# Heavy- and light-chain substitutions in an antibody Fv against a Helicobacter DUF268 domain-containing protein

The target is a DUF268 domain-containing protein from Helicobacter, and the sequence shown may be one domain of it. The binder is an antibody Fv. Its heavy-chain residues carry the prefix H: and its light-chain residues L:, while target residues are named as such. Numbering runs sequentially along each chain.

Target: MEHFGLGRYGDPIEPDAWEKALKSFQRVLKSKGRLFFSVPVASEDRLCFNAHRIYKPQSIIDVLDEMQIIEMGYIPDTLDVVECMKWENESLQINQNAIASLPAPHKRSYCTGLFAFEKK
Starting design: VH: QVQLVQSGAEVKKPGASVKVSCKASGYFFVPFFVHWVRQAPGQGLEWMGTIETYDGNTNYAQKFQGRVSMTRDTSTSTVYMELSSLRYEDTAVYYCARANGRIVIPGEMRYVEILVYWGQGTLVTVSS VL: QSVLTQPASVSGSPGQSITISCTGTSSNIGGYDYVSWYQQHPGKAPKLMIYEVSKRPSGVSSRFSGSKSGNTASLTISGLQAEDEADYYCFSDLGNYTGVFGGGTKLTVL

Structure prediction before any mutation:
């Protein structure tokens, strides 16, 4: 069980390395295995010139198509965690207004997206 | 909201060990960093170290290497700090603090620690 | 001794502006924009006031502002009020997942 993108990185990587890494983690996880990570999020995807991406949350969810989302939220510049999705009582609770409140991406200003998934 | 609740005050003799707990509640416990900071009476804040709650990876201030151990129990959303070979100068209030880590702009070799949520503090008194 | 140097004390009168400095090196404050400031009242846990040099979290008055020039970060408090009397600490990442607080500054409101 691993975390990915939680404020750690080394040398610059290819723009799509995040997607490939997520697919790789998904592939090796056993049923009911869980994946926790953070990536930058905003209302739209953006590729930064320094090879890192800012993601629309749905783009992350779409990449992990063999996983059930358990929780999703974000941390804006106010630092108040905003809860967007939670799997509870066999149902996904979604706060659509919270998701819609994500600001547009900016090179030096974006939210920290928090994701928890479980392998189906 | 995120809350950090620490274990109660302790009185220890020199040479003993103390283990302080910090239980997180609220939004996501894992995957975050929890830091330990102490403050001797009348003194400033002293950073002791951090633990990554998911992997259990730790980083300690050099001053505490060999005497401090930080662990976690993800099933109870609790982290622990144990300080051994206690001395009189270890008398302090010990705080846990949770960072809302931010992903820094690529090209930097480090991450930013922002200590947003703080426990109430645990007084540890070392007395003979 | 902290690698981040703060004055031991500063004072001001109600309504004035004051500035607390935090001086490090090019390896920490000078090289990166990752300084945070914490306020601590007696007997209380510290409270985050400023992060990333100049950003305010929710619930922090706009009377608090932060800046940086060279190796020195500064916390400025405008419109000084009695409740601002507290200890103030800067904090910076040292790299390698370690951090350090400045020595602290006691602010007295006269």

All structures and binding effects described here are computed, not observed in an experiment.

In the model, the site is a shallow patchwork. Target strands offer hydrophobic residues such as Phe36, Val39, Ile75 and Leu114. Around them lie the glycine-rich loop from Leu6 to Gly10, the loop from Pro76 to Val81, which carries Asp77 and Leu79, and the stretch from Arg108 to Tyr110. In the starting design the heavy chain covers most of this surface, with H:Phe28 on target Glu71 and Met72, H:Ile103 on target Ser38, Val39 and Pro40, and H:Arg102 in a salt bridge with target Asp77. The light chain works mainly on the 76 to 81 loop, through L:Tyr51, L:Lys55, L:Pro57 and L:Ser58.

1. The first candidate carries H:Phe28 to Ser in CDR-H1, H:Ile103 to Phe in CDR-H3 and L:Tyr97 to Arg in CDR-L3. Together these substitutions are predicted to impair binding, and the starting design remains the parent. In the parent, H:Phe28 lies on target Glu71 and Met72, H:Ile103 covers target Ser38 to Pro40 and makes a backbone hydrogen bond to Tyr110, and L:Tyr97 grazes target Arg8. The candidate's own placement is too uncertain to read new contacts. One likely contributor is L:Arg97, which brings a positive charge near target Arg8.

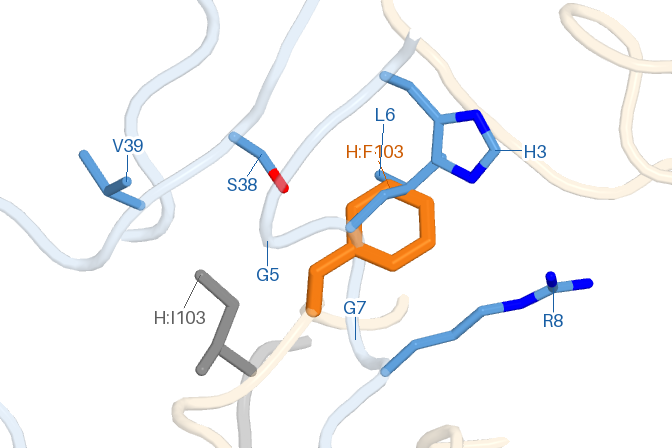
Close-up of H:Ile103 to Phe, laid onto the earlier design's pose, near target Gly7, Arg8, Ser38 and Val39, with the old side chain gray, the new one orange and the target's residues blue. Throughout, dashed lines are the polar contacts of just the one model drawn; the description keeps to bonds found in a majority of the models.

2. Three neighbors in CDR-H3 change next: H:Arg102 to Lys, H:Ile103 to Leu and H:Val104 to Met. The combination is predicted to impair binding severely, so the parent stands. H:Arg102 pairs with target Asp77 in the parent, H:Ile103 fills the Ser38 to Pro40 surface, and H:Val104 makes slight contact with target Tyr9 and Tyr110. Each replacement keeps the general character of the original, positive for positive and hydrophobic for hydrophobic. With no trustworthy pose for the candidate, the contacts do not explain so large a loss.

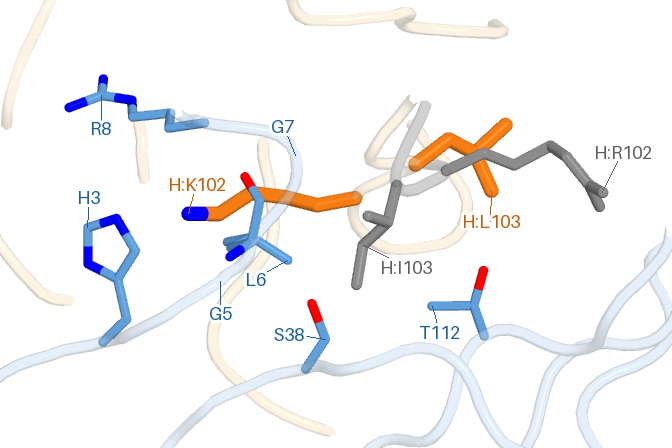
Close-up of H:Ile103 to Leu and H:Arg102 to Lys, laid onto the earlier design's pose, near target Gly7, Arg8, Ser38 and Thr112.

3. Here H:Glu52 to Gln in CDR-H2 joins H:Ile105 to Asp and H:Tyr111 to Trp in CDR-H3. This candidate is predicted to leave binding about unchanged, and the parent is kept. H:Gln52 loses a marginal contact with target Arg8, and H:Asp105 keeps only a trace of the packing that H:Ile105 had on target Tyr110. H:Trp111, by contrast, spreads from target Gly7 to Arg8, Ser38 and Thr112. The larger aromatic surface may offset what is lost at H:105.

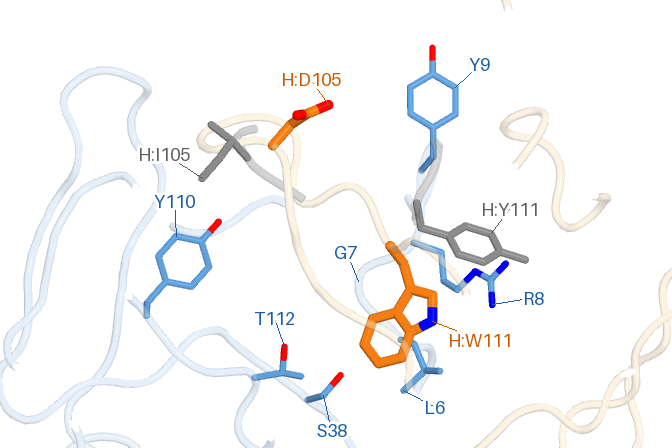
Close-up of H:Tyr111 to Trp and H:Ile105 to Asp near target Gly7, Arg8, Ser38, Tyr110 and Thr112.

4. The substitutions are H:Val30 to Leu in CDR-H1, H:Val116 to Ala late in CDR-H3 and L:Tyr51 to Asn in the light-chain framework. As a set they are predicted to impair binding strongly, and the parent does not change. H:Val30 has only a light contact with target Phe36. H:Val116 and L:Tyr51 both lie against target Leu79, and L:Tyr51 also packs on Asp77 and uses its side chain for a hydrogen bond to that residue's backbone. The new pose is unreliable, but alanine and asparagine probably offer Leu79 too little hydrophobic surface.

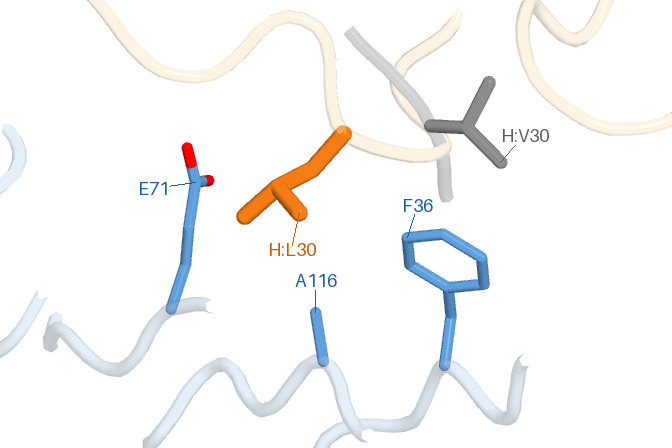
Close-up of H:Val30 to Leu near target Phe36, Glu71 and Ala116.

5. This candidate combines H:Ile103 to Tyr and H:Ile114 to Gly in CDR-H3 with L:Tyr97 to Met in CDR-L3. It is predicted to impair binding, leaving the parent in place. H:Ile103 is the residue that covers target Ser38, Val39 and Pro40, while H:Ile114 and L:Tyr97 touch target Leu79 and Arg8 only lightly. Where the new side chains settle is unclear. Glycine has no side chain to offer Leu79, which may account for part of the loss, though the three effects cannot be separated.

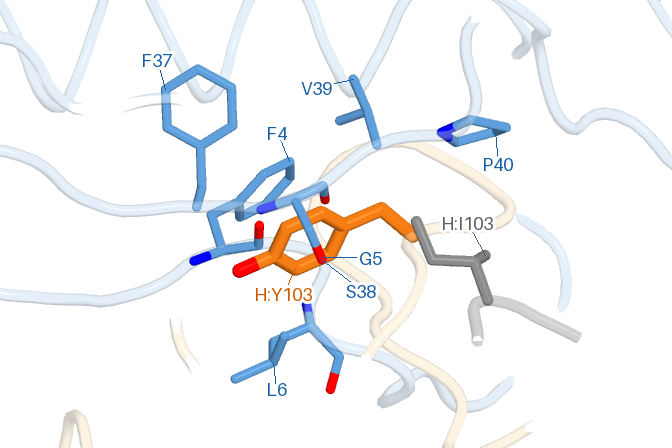
Close-up of H:Ile103 to Tyr, laid onto the earlier design's pose, near target Phe37, Ser38, Val39 and Pro40.

6. H:Tyr54 to Val in CDR-H2 is combined with H:Arg102 to Ile and H:Gly107 to Tyr in CDR-H3. Binding is predicted to be impaired, and the parent is retained. H:Tyr54 rests on target His3 and Phe36, H:Arg102 forms the salt bridge with Asp77, and H:Gly107 has no lasting contact. No dependable pose shows what replaces them. Isoleucine carries no charge, so it cannot keep the pairing with Asp77, a plausible part of the cost.

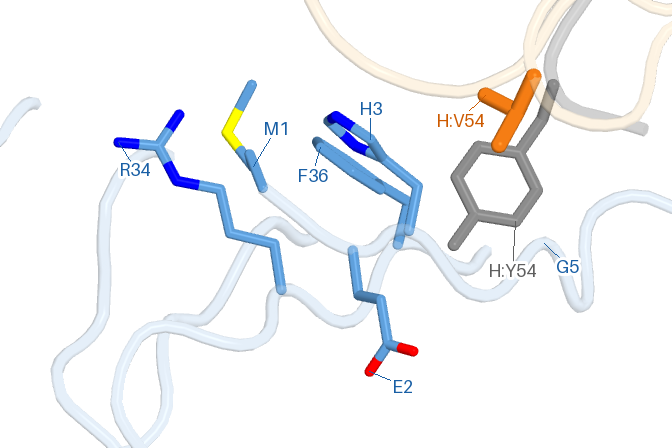
Close-up of H:Tyr54 to Val near target His3, Gly5, Arg34 and Phe36.

7. The next set is H:Phe28 to Trp in CDR-H1, H:Tyr111 to Lys in CDR-H3 and L:Pro57 to Asn in CDR-L2. It is predicted to impair binding by a wide margin, and the parent holds. The parent places H:Phe28 on target Glu71 and Met72, H:Tyr111 on Gly7, and L:Pro57 on Leu79. The candidate's interface is not resolved well enough to compare. Lysine brings a charge and no aromatic ring to H:111, which may suit that contact poorly.

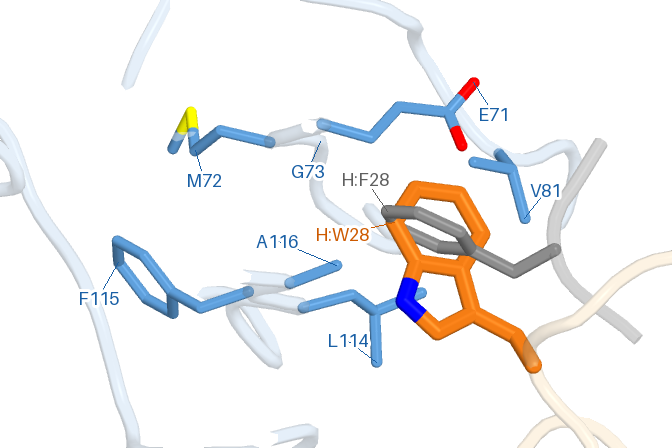
Close-up of H:Phe28 to Trp near target Glu71, Met72, Val81, Leu114 and Ala116.

8. Two CDR-H3 substitutions come together: H:Gly101 to Pro and H:Ile105 to Asp. The pair is predicted to improve binding, and both are carried forward in a new parent. H:Gly101 only brushed target Thr112, whereas H:Pro101 packs against Ile75. H:Asp105 gives up the contact with Tyr110. Elsewhere, the backbone of H:Phe29 gains a hydrogen bond to target Glu71, and H:Tyr111 now packs on Ser38 and hydrogen-bonds to its backbone. Proline's added hydrophobic surface against Ile75 probably helps, but neither substitution is isolated.

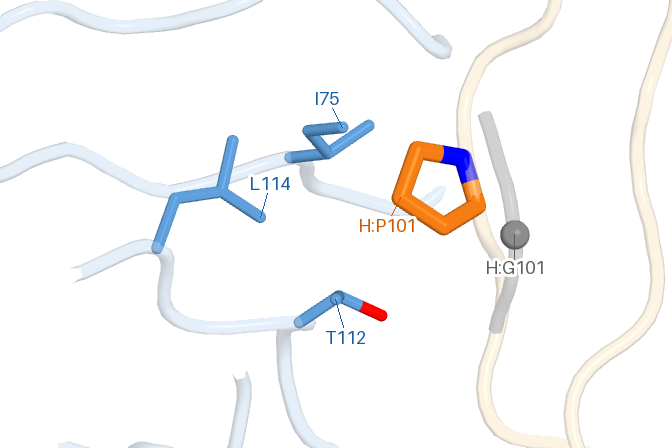
Close-up of H:Gly101 to Pro near target Ile75, Thr112 and Leu114.

9. On this new parent, H:Asn100 to Tyr and H:Arg102 to Tyr place two aromatic residues in CDR-H3. Binding is predicted to stay about the same, so neither is adopted. H:Asn100 gives up its side-chain hydrogen bond to the backbone of target Leu79, while H:Tyr100 keeps Ile75 and adds Val81 and Leu114. H:Tyr102 replaces the salt bridge with a hydrogen bond to Asp77 and packs on Ile75 and Leu79. L:Lys55 gains a salt bridge with Asp77, but H:Phe28 loses Leu114 and H:Phe29 loses its bond to Glu71. These gains and losses seem roughly to cancel.

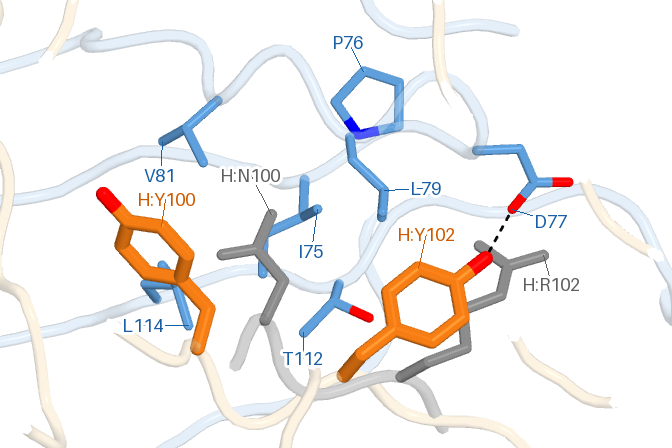
Close-up of H:Arg102 to Tyr and H:Asn100 to Tyr near target Ile75, Asp77, Leu79, Val81 and Leu114.

10. H:Pro106 to Asp and H:Gly107 to Thr, both in CDR-H3, are joined by L:Tyr97 to His in CDR-L3. The candidate is predicted to impair binding, and the parent remains. H:Asp106 exchanges packing on target His52 and Tyr110 for a salt bridge with Arg108, and H:Met109 picks up His52. H:Thr107 still has only a faint contact with Asn50. L:His97 keeps the hydrogen bond to Arg8 but loses the packing that L:Tyr97 provided. That smaller aromatic surface may contribute; the new salt bridge evidently does not compensate in the prediction.

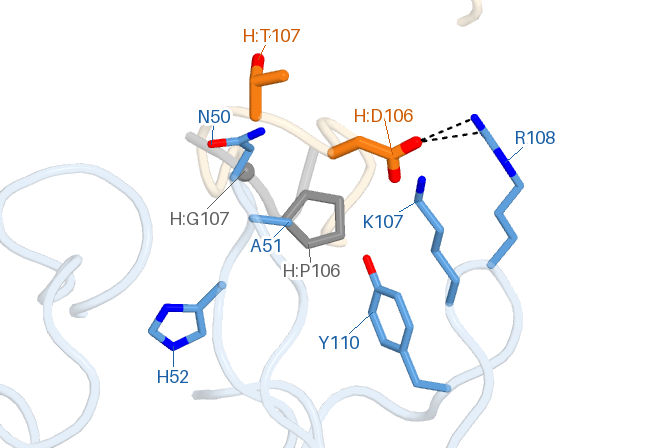
Close-up of H:Pro106 to Asp and H:Gly107 to Thr near target Asn50, His52, Arg108 and Tyr110.

11. H:Tyr111 to Arg in CDR-H3 appears with L:Tyr51 to Glu in the framework and L:Asn96 to Asp in CDR-L3. Together they are predicted to impair binding very strongly, and the parent is unchanged. H:Tyr111 packs on target Arg8 and Ser38, L:Tyr51 on Asp77 and Leu79, and each side chain also bonds to target backbone; L:Asn96 has no settled contact. The new arrangement cannot be read with confidence. Like charges offer a probable reason: arginine arrives beside Arg8, and glutamate beside Asp77.

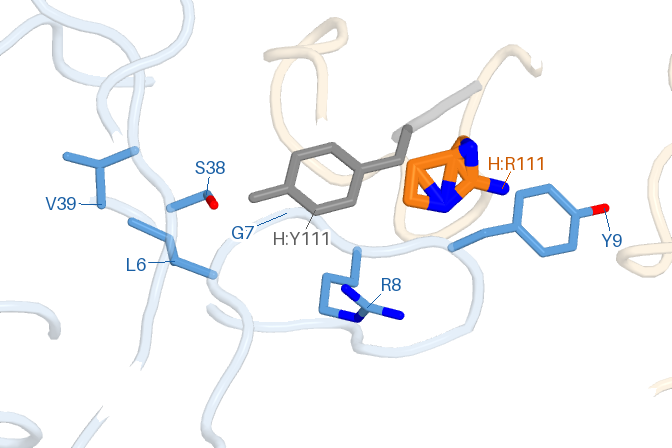
Close-up of H:Tyr111 to Arg, laid onto the earlier design's pose, near target Gly7, Arg8, Tyr9 and Ser38.

12. Three CDR-H3 positions change: H:Pro101 to Leu, H:Arg102 to His and H:Pro106 to Gly. This combination is predicted to impair binding, and the parent is kept. H:Leu101 touches Ser38, Ile75, Thr112 and Leu114 only weakly, in place of proline's firmer packing on Ile75. H:His102 loses the salt bridge with Asp77, and H:Gly106 retains little of the contact with His52. H:Tyr111 also loses its packing on Ser38 and its bond to that residue's backbone. The weaker pairing with Asp77 is one likely factor, since histidine is often uncharged.

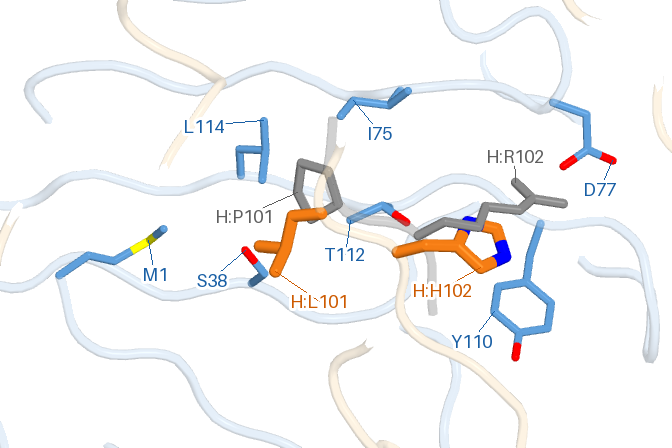
Close-up of H:Pro101 to Leu and H:Arg102 to His near target Ser38, Ile75, Asp77, Thr112 and Leu114.

13. The candidate has H:Tyr54 to Asn in CDR-H2 and L:Pro57 to Glu in CDR-L2. It is predicted to impair binding greatly, and the parent goes on unaltered. H:Tyr54 packs on target Phe36 and L:Pro57 on Leu79, at well-separated parts of the interface. No credible placement of the new residues is available. Both substitutions put a polar or charged side chain where a hydrophobic target residue had been covered, which probably matters, though the share of each is unknown.

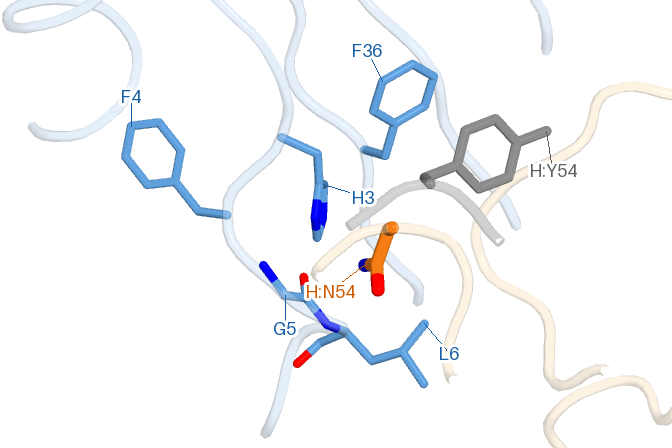
Close-up of H:Tyr54 to Asn near target His3, Gly5, Leu6 and Phe36.

14. H:Pro31 to Leu in CDR-H1, H:Tyr111 to Trp in CDR-H3 and L:Gly31 to Ala in CDR-L1 form the next set. It is predicted to improve binding, and all three enter the new parent. H:Leu31 keeps Phe36 but leaves His3. H:Trp111 stays on Arg8 and Ser38 and adds Thr112, while losing tyrosine's bond to the Ser38 backbone. L:Ala31 makes no lasting contact. The whole pose shifts: H:Val30 reaches Phe36 and H:Phe32 reaches Val81, but H:Phe28 leaves Met72 and Leu114, and H:Phe29 loses its bond to Glu71. Tryptophan's larger aromatic surface may help, though the gain belongs to the set.

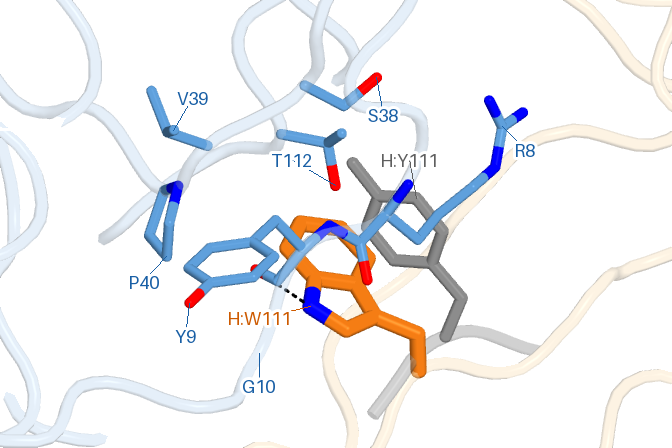
Close-up of H:Tyr111 to Trp near target Arg8, Tyr9, Ser38, Val39 and Thr112.

15. H:Glu52 to Gln in CDR-H2 accompanies H:Ile103 to Pro and H:Pro106 to Gly in CDR-H3. The candidate is predicted to improve binding, and its three substitutions are carried forward. H:Pro103 keeps Pro40 and Tyr110, extends to Cys111 and Thr112, and forms a backbone-to-backbone hydrogen bond with Tyr110. H:Gln52 makes no lasting contact, as before, and H:Gly106 gives up His52 and Tyr110. H:Phe32 gains Ile75, H:Tyr54 gains Leu6 and H:Trp111 gains Tyr9. The broader hydrophobic contact of H:Pro103 is a reasonable explanation, but not an isolated one.

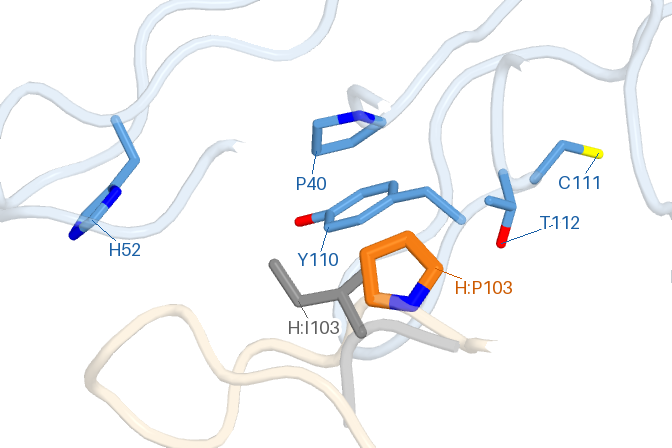
Close-up of H:Ile103 to Pro near target Pro40, His52, Tyr110, Cys111 and Thr112.

The last candidate is the overall best, and it is predicted to bind far better than the starting design.

Final design: VH: QVQLVQSGAEVKKPGASVKVSCKASGYFFVLFFVHWVRQAPGQGLEWMGTIQTYDGNTNYAQKFQGRVSMTRDTSTSTVYMELSSLRYEDTAVYYCARANPRPVDGGEMRWVEILVYWGQGTLVTVSS VL: QSVLTQPASVSGSPGQSITISCTGTSSNIGAYDYVSWYQQHPGKAPKLMIYEVSKRPSGVSSRFSGSKSGNTASLTISGLQAEDEADYYCFSDLGNYTGVFGGGTKLTVL

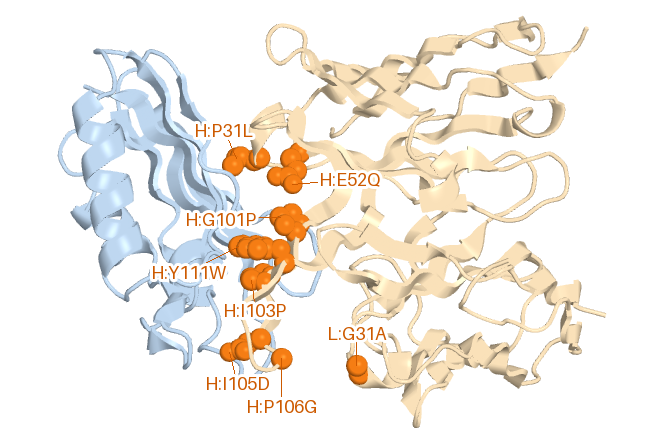
The whole final complex, with the target pale blue, the binder pale orange and the side chains that differ from the start shown as orange spheres.

What does this target want from a binder? The predictions favor a hydrophobic heavy-chain surface framed by a few well-placed polar contacts. In CDR-H1, H:Phe28, H:Val30, H:Leu31 and H:Phe32 cover a greasy area that includes target Phe36, Ile75 and Leu114. Serine and tryptophan at H:28 both appear in weaker candidates, so phenylalanine is the safer choice there. H:Tyr54 is also worth keeping, since the valine and asparagine sets both lose.

In CDR-H3, H:111 favors a large aromatic residue. Tryptophan appears in one neutral and one improved set, while lysine and arginine appear only in greatly weakened ones. Proline is favored at H:101 and H:103, although its benefit is never isolated; leucine, phenylalanine and tyrosine at H:103 all occur in losing sets. H:Arg102 suits target Asp77, and tyrosine is the only replacement there seen without a predicted loss. H:106 depends on its company, because glycine occurs in both a weaker and a stronger candidate.

On the light chain, L:Tyr51 and L:Pro57 serve the loop around Asp77 and Leu79, with L:Lys55 adding a positive charge for Asp77. Polar or acidic replacements at L:51 and L:57 are best avoided, as is added positive charge near target Arg8. L:Tyr97 is also better left alone, since every set that changes it is predicted to lose. Most of these lessons come from combined substitutions, so they are guides to the next choice, not settled rules.